# Mutating a minibinder against citrate lyase acyl carrier protein

The target was a bacterial citrate lyase acyl carrier protein.

Target sequence: MKITKTGEAGREEKGDIYVKIEPASEGTGLKIDLTSSVERLYGERIRQTILDVLEEFGVEDAHVTAIDHGALDFVIRARVEAVLTYYSREEVSI

Starting minibinder: SALKTFKKMLKIAKKLGLKDLEDQIKVVIEIFVEFKDKDPEKAEKLFKEAVDAFKDILPPKERKKIEELQ

Predicted complex (target, then binder):
């Protein structure tokens, strides 16, 4: 999957995660800039959850900015999925 | 309906003073509404995951009320 425009979902609120996904040049790979109030204890898990969704969608090159305030795992997945599904995809025309 | 269930859970969380649960339910409602018309299958999956997670936090009496709406 190619990220063709910047998309975002979520907010910097308690129990939520703000997620922004930006296009990156081919061969850049995935870059995740995470800020979390619980980063020391849970940062690796949050990053892995984001990576798992990107992998499921087949995203190879993107820059992700995430700002977490204690989001549950399924909230993190839902926010990333929303960006990938509705806000970062190029519409295909025939 | 899923929105009716979420709103009931929200009222219970407010009544019991469970502020963290209240904040989490509000976020889930927002996400559910975002998916509801665009991808109903994902919205339903989110609903089931959220109800399962949140009802286990509730005392048994309130949990049973939520289960009756399912």

All structures and changes in binding described here were computed, and none was measured.

## Helices 2 and 3 around target F74

The first candidate carried I31P+F54Y. Binder I31, in helix 2, had rested against target V75, A78 and R79, and binder F54, in helix 3, against target L72 and F74. The pair was predicted to diminish binding sharply, and no reliable complex emerged. Proline probably disrupted the helix, though the tyrosine may have contributed.

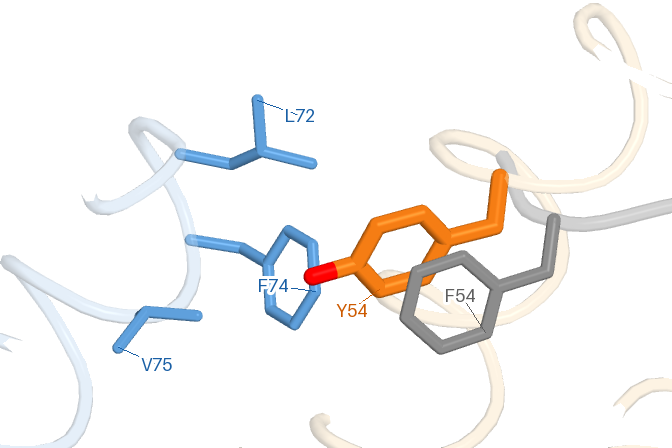
F54Y near target L72, F74 and V75, with the old side chain gray, the new one orange and target residues blue. These views use one predicted model apiece and draw its polar contacts as dashes; the description keeps to bonds found in a majority of the models.

V28L+A50I enlarged two binder residues that lay against target F74. Predicted binding fell steeply. The binder found no dependable placement, perhaps because the extra bulk left too little room for the target's ring.

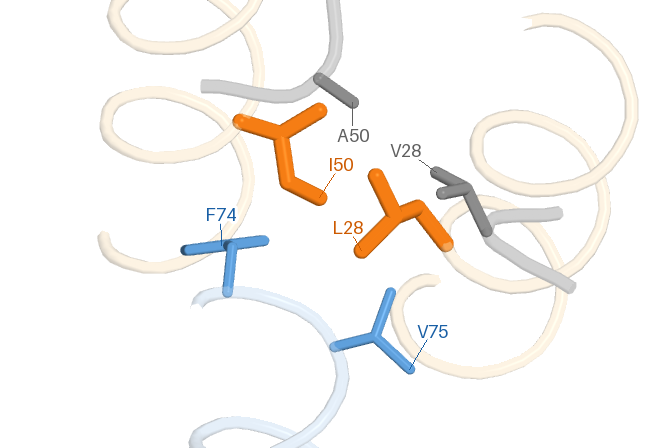
V28L and A50I beside target F74 and V75.

F54Q put a polar amide in place of the ring touching target L72 and F74. It was predicted to leave binding about the same and was not kept. The glutamine made no lasting target contact and binder L46 lost F74, while binder Q24 gained a hydrogen bond to the backbone of target G15. An aromatic residue at 54 seemed dispensable.

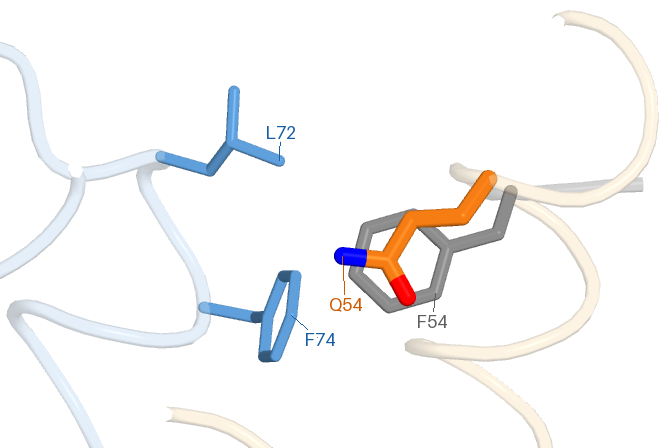
F54Q with target L72 and F74.

## Helix 2 and the target's R11, D16 and L72

In V27M+E30H, the original valine had touched target D16. The glutamate had formed salt bridges with target R11 and R79, while lying near the like-charged D16. This candidate was predicted to diminish binding greatly and gave no trustworthy pose. Larger side chains may have crowded this polar patch.

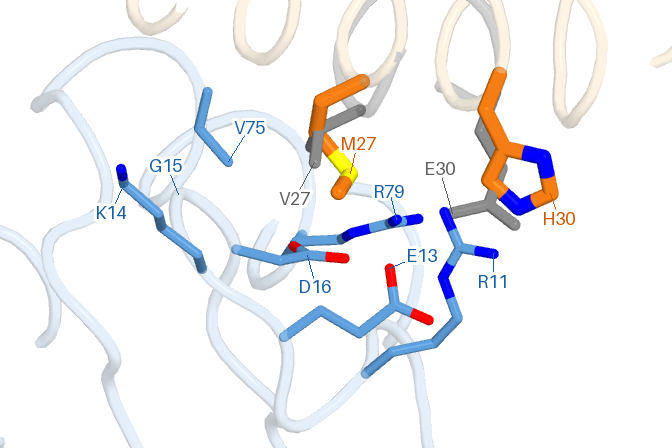
V27M and E30H among target R11, K14, D16, V75 and R79.

E30W+A50Y replaced the same glutamate, along with the alanine facing target F74. A large drop in binding was predicted, again without a credible complex. Either bulky ring could have obstructed docking.

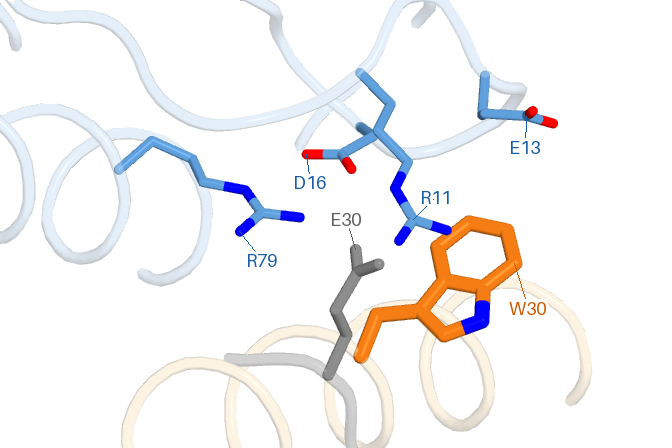
E30W near target R11, D16 and R79.

Q24H changed a helix 2 glutamine that lay against target L72. This single mutation was predicted to boost binding greatly, and the candidate became the parent sequence. Histidine kept the L72 contact, while binder F54 lost touch with target F74. A flat, rigid ring may suit the leucine better than a flexible amide, although the contacts alone did not explain so large a gain.

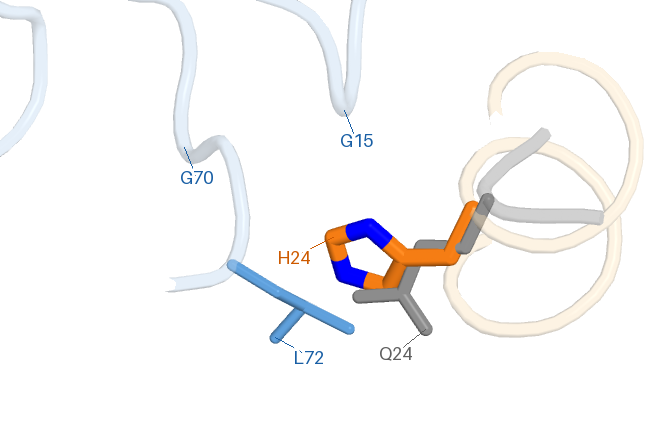
Q24H with target G15, G70 and L72.

## The target surface from F74 to Y86

L46F+F54I altered helix 3, where the leucine touched target F74 and the phenylalanine touched target L72. Together they were predicted to boost binding, and both entered the parent sequence. Binder F46 reached target A78 as well as F74, whereas I54 had no stable partner. Binder A53 gained contact with F74, although binder V27 lost target V75 and binder K38 lost a hydrogen bond to target Y87. The new ring plausibly covered more hydrophobic surface, but its effect was not isolated.

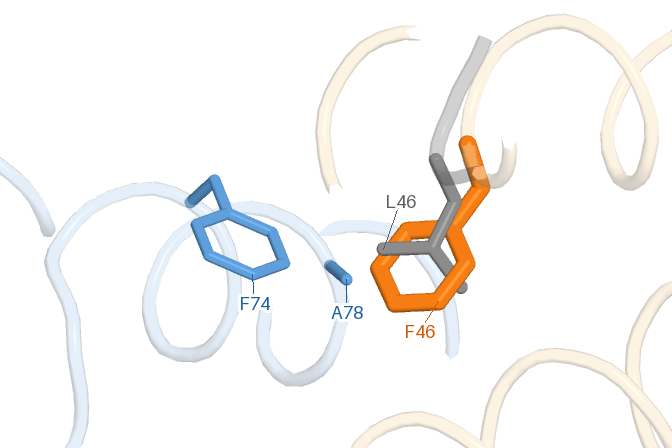
L46F beside target F74 and A78.

T5V+F35L combined a helix 1 position with no regular target contact and a helix 2 ring lying against target A78, A82 and Y86. The prediction was a boost in binding, so both were carried forward. Binder V5 stayed off the interface, L35 only grazed Y86, and a salt bridge between binder K42 and target E81 disappeared. These contacts did not account for the improvement.

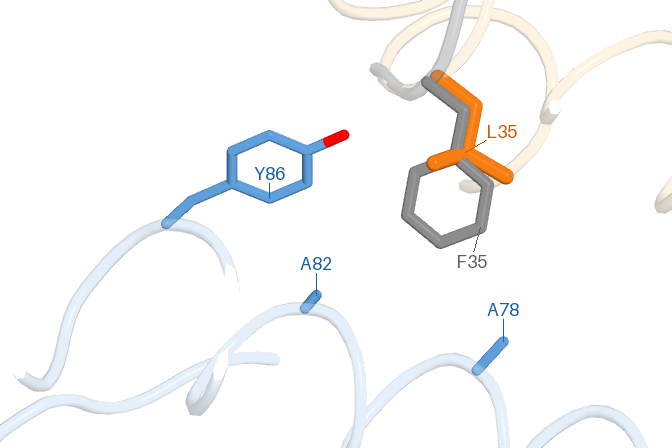
F35L with target A78, A82 and Y86.

V27L+I31L exchanged two branched residues in helix 2, the valine touching target G15 and D16 and the isoleucine touching target V75, A78 and R79. Despite the similar chemistry, the pair was predicted to diminish binding severely. No convincing pose remained, suggesting that shape mattered at one or both sites.

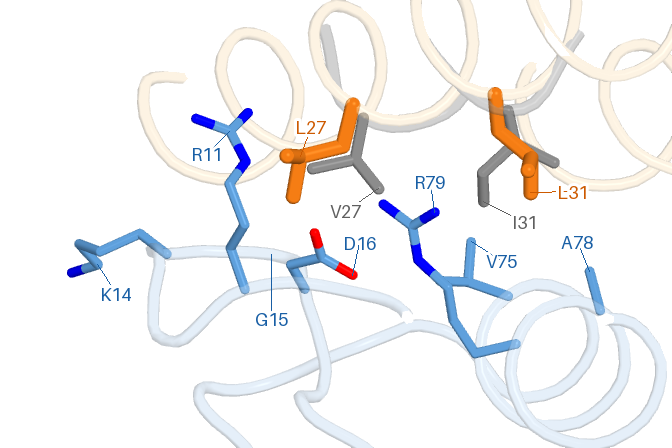
V27L and I31L, laid onto the parent sequence's pose, near target G15, D16, V75, A78 and R79.

D20N+F46D replaced an aspartate salt-bridged to target K14 and the ring covering target F74 and A78. Modelled binding was much diminished. Binder N20 lost the bridge, and D46 sat near the like-charged target E81. Binder E49 lost its salt bridge to target R77, and both it and binder A53 left F74. New helix 2 contacts with target G70, V75 and Y86 did not compensate. An acid was probably ill suited to this hydrophobic patch, though the lost K14 bridge may also have mattered.

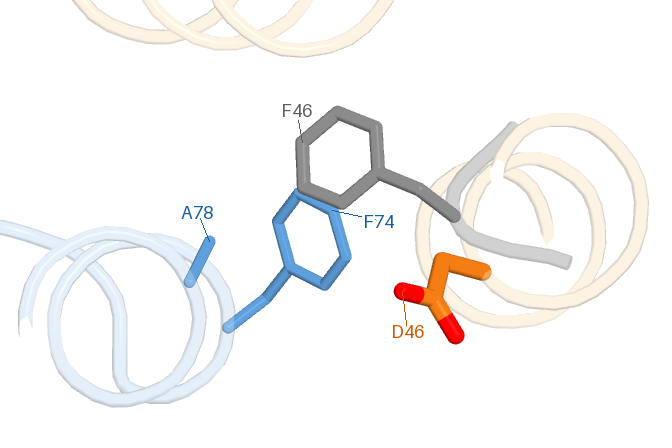
F46D beside target F74 and A78.

## Helix 2 positions facing target F74 and Y86

V28T+K38E changed the valine against target F74 and the lysine against target Y86. This combination was predicted to diminish binding substantially. Threonine still touched F74, but glutamate lost Y86, even as binder V27 and I54 picked up target V75 and F74, respectively. A hydroxyl in a nonpolar site, or the charge reversal, could have been responsible.

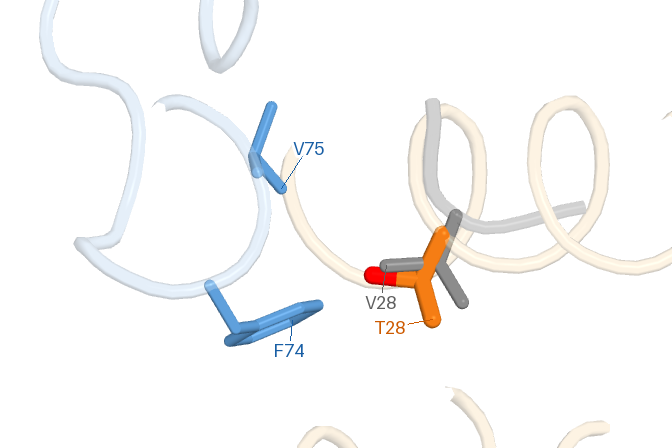
V28T with target F74 and V75.

V28Y+K38M gave those same neighbors of target F74 and Y86 an aromatic ring and an uncharged chain. Binding was predicted to diminish. The tyrosine added target V75, the methionine added target Y87, and binder H24 reached target G15, but binder I31 lost target A78. The large ring may have nudged helix 2 out of its seat.

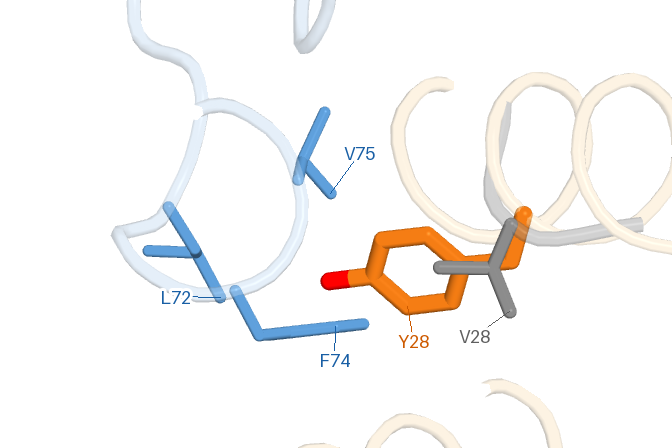
V28Y near target L72, F74 and V75.

L21T+V28A paired a helix 2 leucine that had no consistent target contact with the valine beside target F74. This candidate was predicted to boost binding and became the parent sequence. Binder T21 stayed off the target and A28 kept F74, while binder V27 gained target V75 and binder I54 gained F74. Alanine may have let the helices settle around the ring. However, the same contacts had appeared with V28T+K38E, and an effect of L21T could not be excluded.

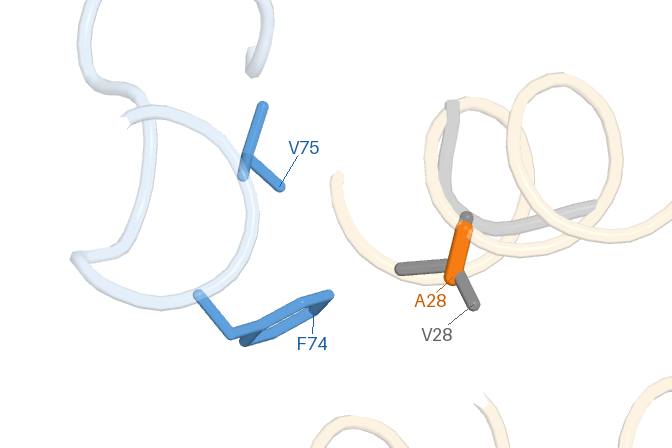
V28A beside target F74 and V75.

## From target L72 to R79 and Y87

E34V+D39N replaced a helix 2 glutamate salt-bridged to target R79 and a loop aspartate that brushed target Y86. Predicted binding hardly moved, and the parent sequence stayed. Valine made no lasting contact, and asparagine still brushed Y86. The bridge apparently contributed little, perhaps because water competed for it.

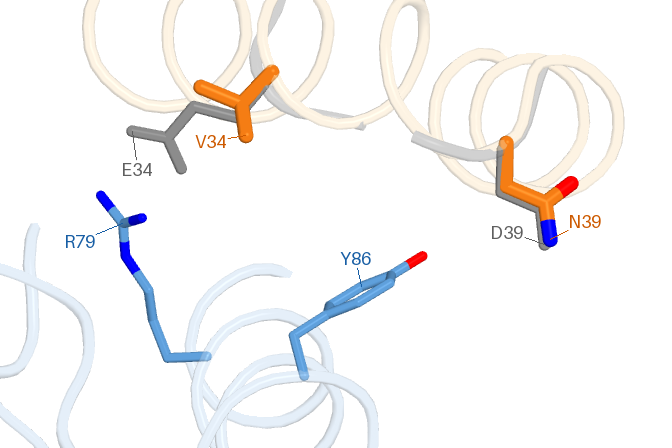
E34V and D39N with target R79 and Y86.

H24I+I31W changed the histidine on target L72 and the isoleucine on target V75, A78 and R79. The two were predicted to diminish binding. Binder I24 touched L72 and target F74, and binder L35 leaned on target Y86. Tryptophan, however, gave up the isoleucine's partners for target A82, and binder E30 and E34 lost their bridges to R79. It was probably too large for the site.

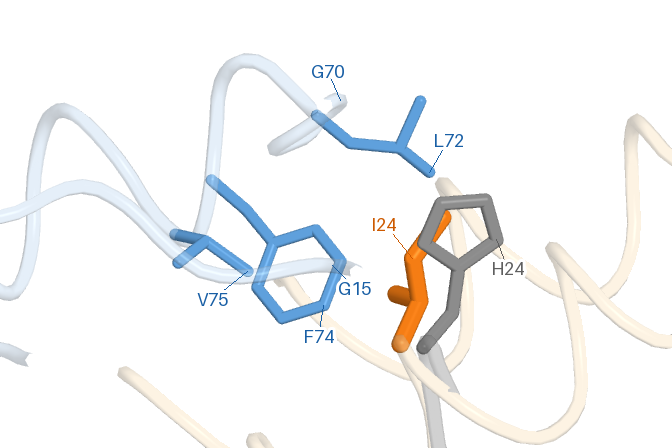
H24I near target G15, L72, F74 and V75.

L35Q+K38R altered the leucine skimming target Y86 and the lysine lying against it. No clear change in binding was predicted, and neither was retained. Glutamine lost the contact, while arginine kept Y86 and hydrogen-bonded to target Y87. This edge seemed to tolerate polar side chains, unless opposing effects cancelled.

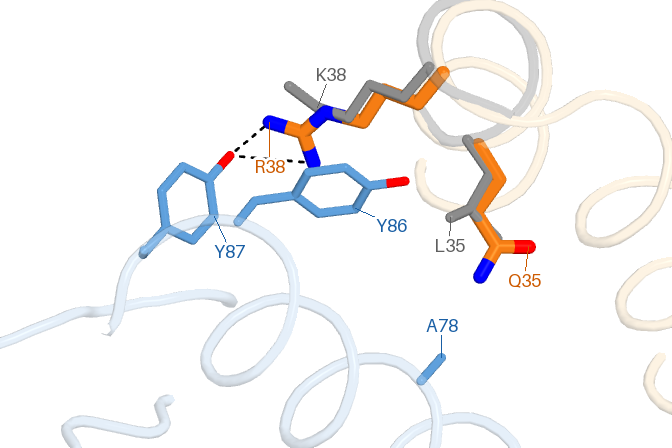
L35Q and K38R with target A78, Y86 and Y87.

I31W+E49Y replaced the isoleucine on target V75, A78 and R79 together with the helix 3 glutamate salt-bridged to target R77. The pair was predicted to diminish binding markedly. Tryptophan again shifted to target A82, the R79 bridges vanished, and the tyrosine found no steady partner. The drop exceeded that of H24I+I31W, hinting that the R77 bridge was useful or that H24I had softened the earlier loss.

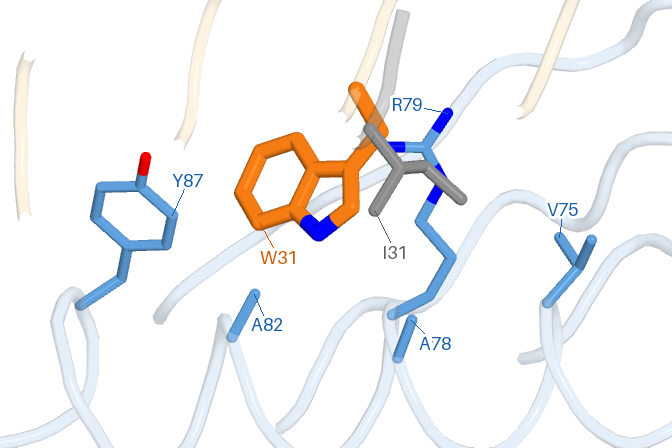
I31W among target V75, A78, R79 and A82.

E30D shortened the acid that bridged target R11 and R79 and lay near target D16. Binding was predicted to remain essentially unchanged, and the mutation was not adopted. Aspartate held no persistent target contact, so losing the attraction to the arginines may have been offset by relief from D16 repulsion.

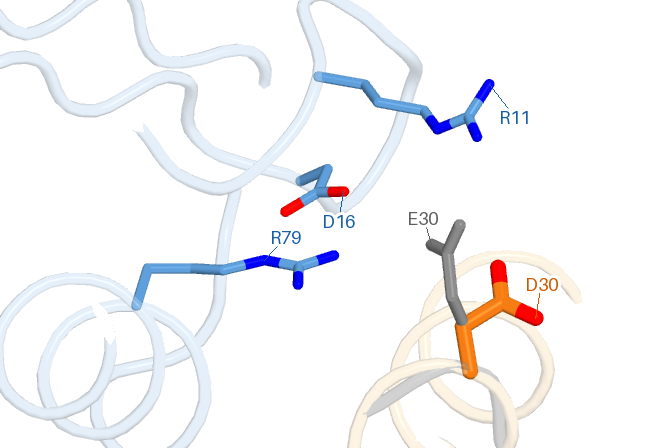
E30D with target R11, D16 and R79.

## The interface as a whole

The best design carried T5V+L21T+Q24H+V28A+F35L+L46F+F54I. It had a confidently modelled interface and was predicted to bind far better than the starting minibinder.

Final sequence: SALKVFKKMLKIAKKLGLKDTEDHIKVAIEIFVELKDKDPEKAEKFFKEAVDAIKDILPPKERKKIEELQ

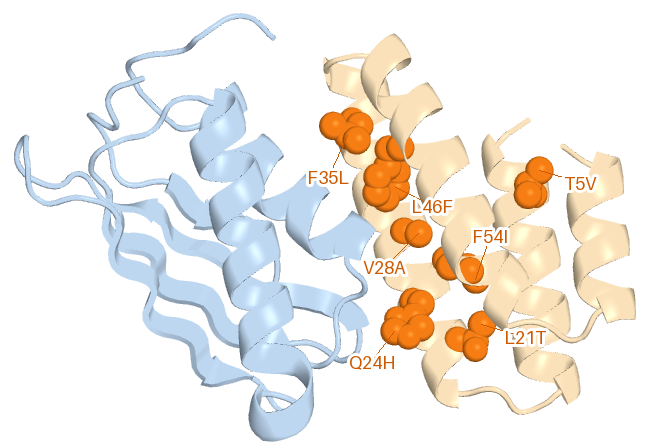
The final complex, with the target pale blue, the binder pale orange and the side chains that differ from the start as orange spheres.

The predictions favored a close nonpolar fit around target F74, with alanines at binder positions 28, 50 and 53, phenylalanine at 46 and isoleucine at 54. Along helix 2, they favored histidine at 24 against target L72, V27 against target G15, D16 and V75, and I31 against target V75, A78 and R79. Only H24 was isolated as a gain, so the other preferences were less certain.

At the edges, the predictions supported keeping binder E49 opposite target R77 and a long basic side chain at 38 beside target Y86. The salt bridges from binder 30 and 34 each appeared expendable. Changes to avoid, all seen in paired mutations, were extra bulk at 27, 28, 30 or 50, proline, leucine or tryptophan at 31, a hydroxyl at 28, and an acid at 38 or 46.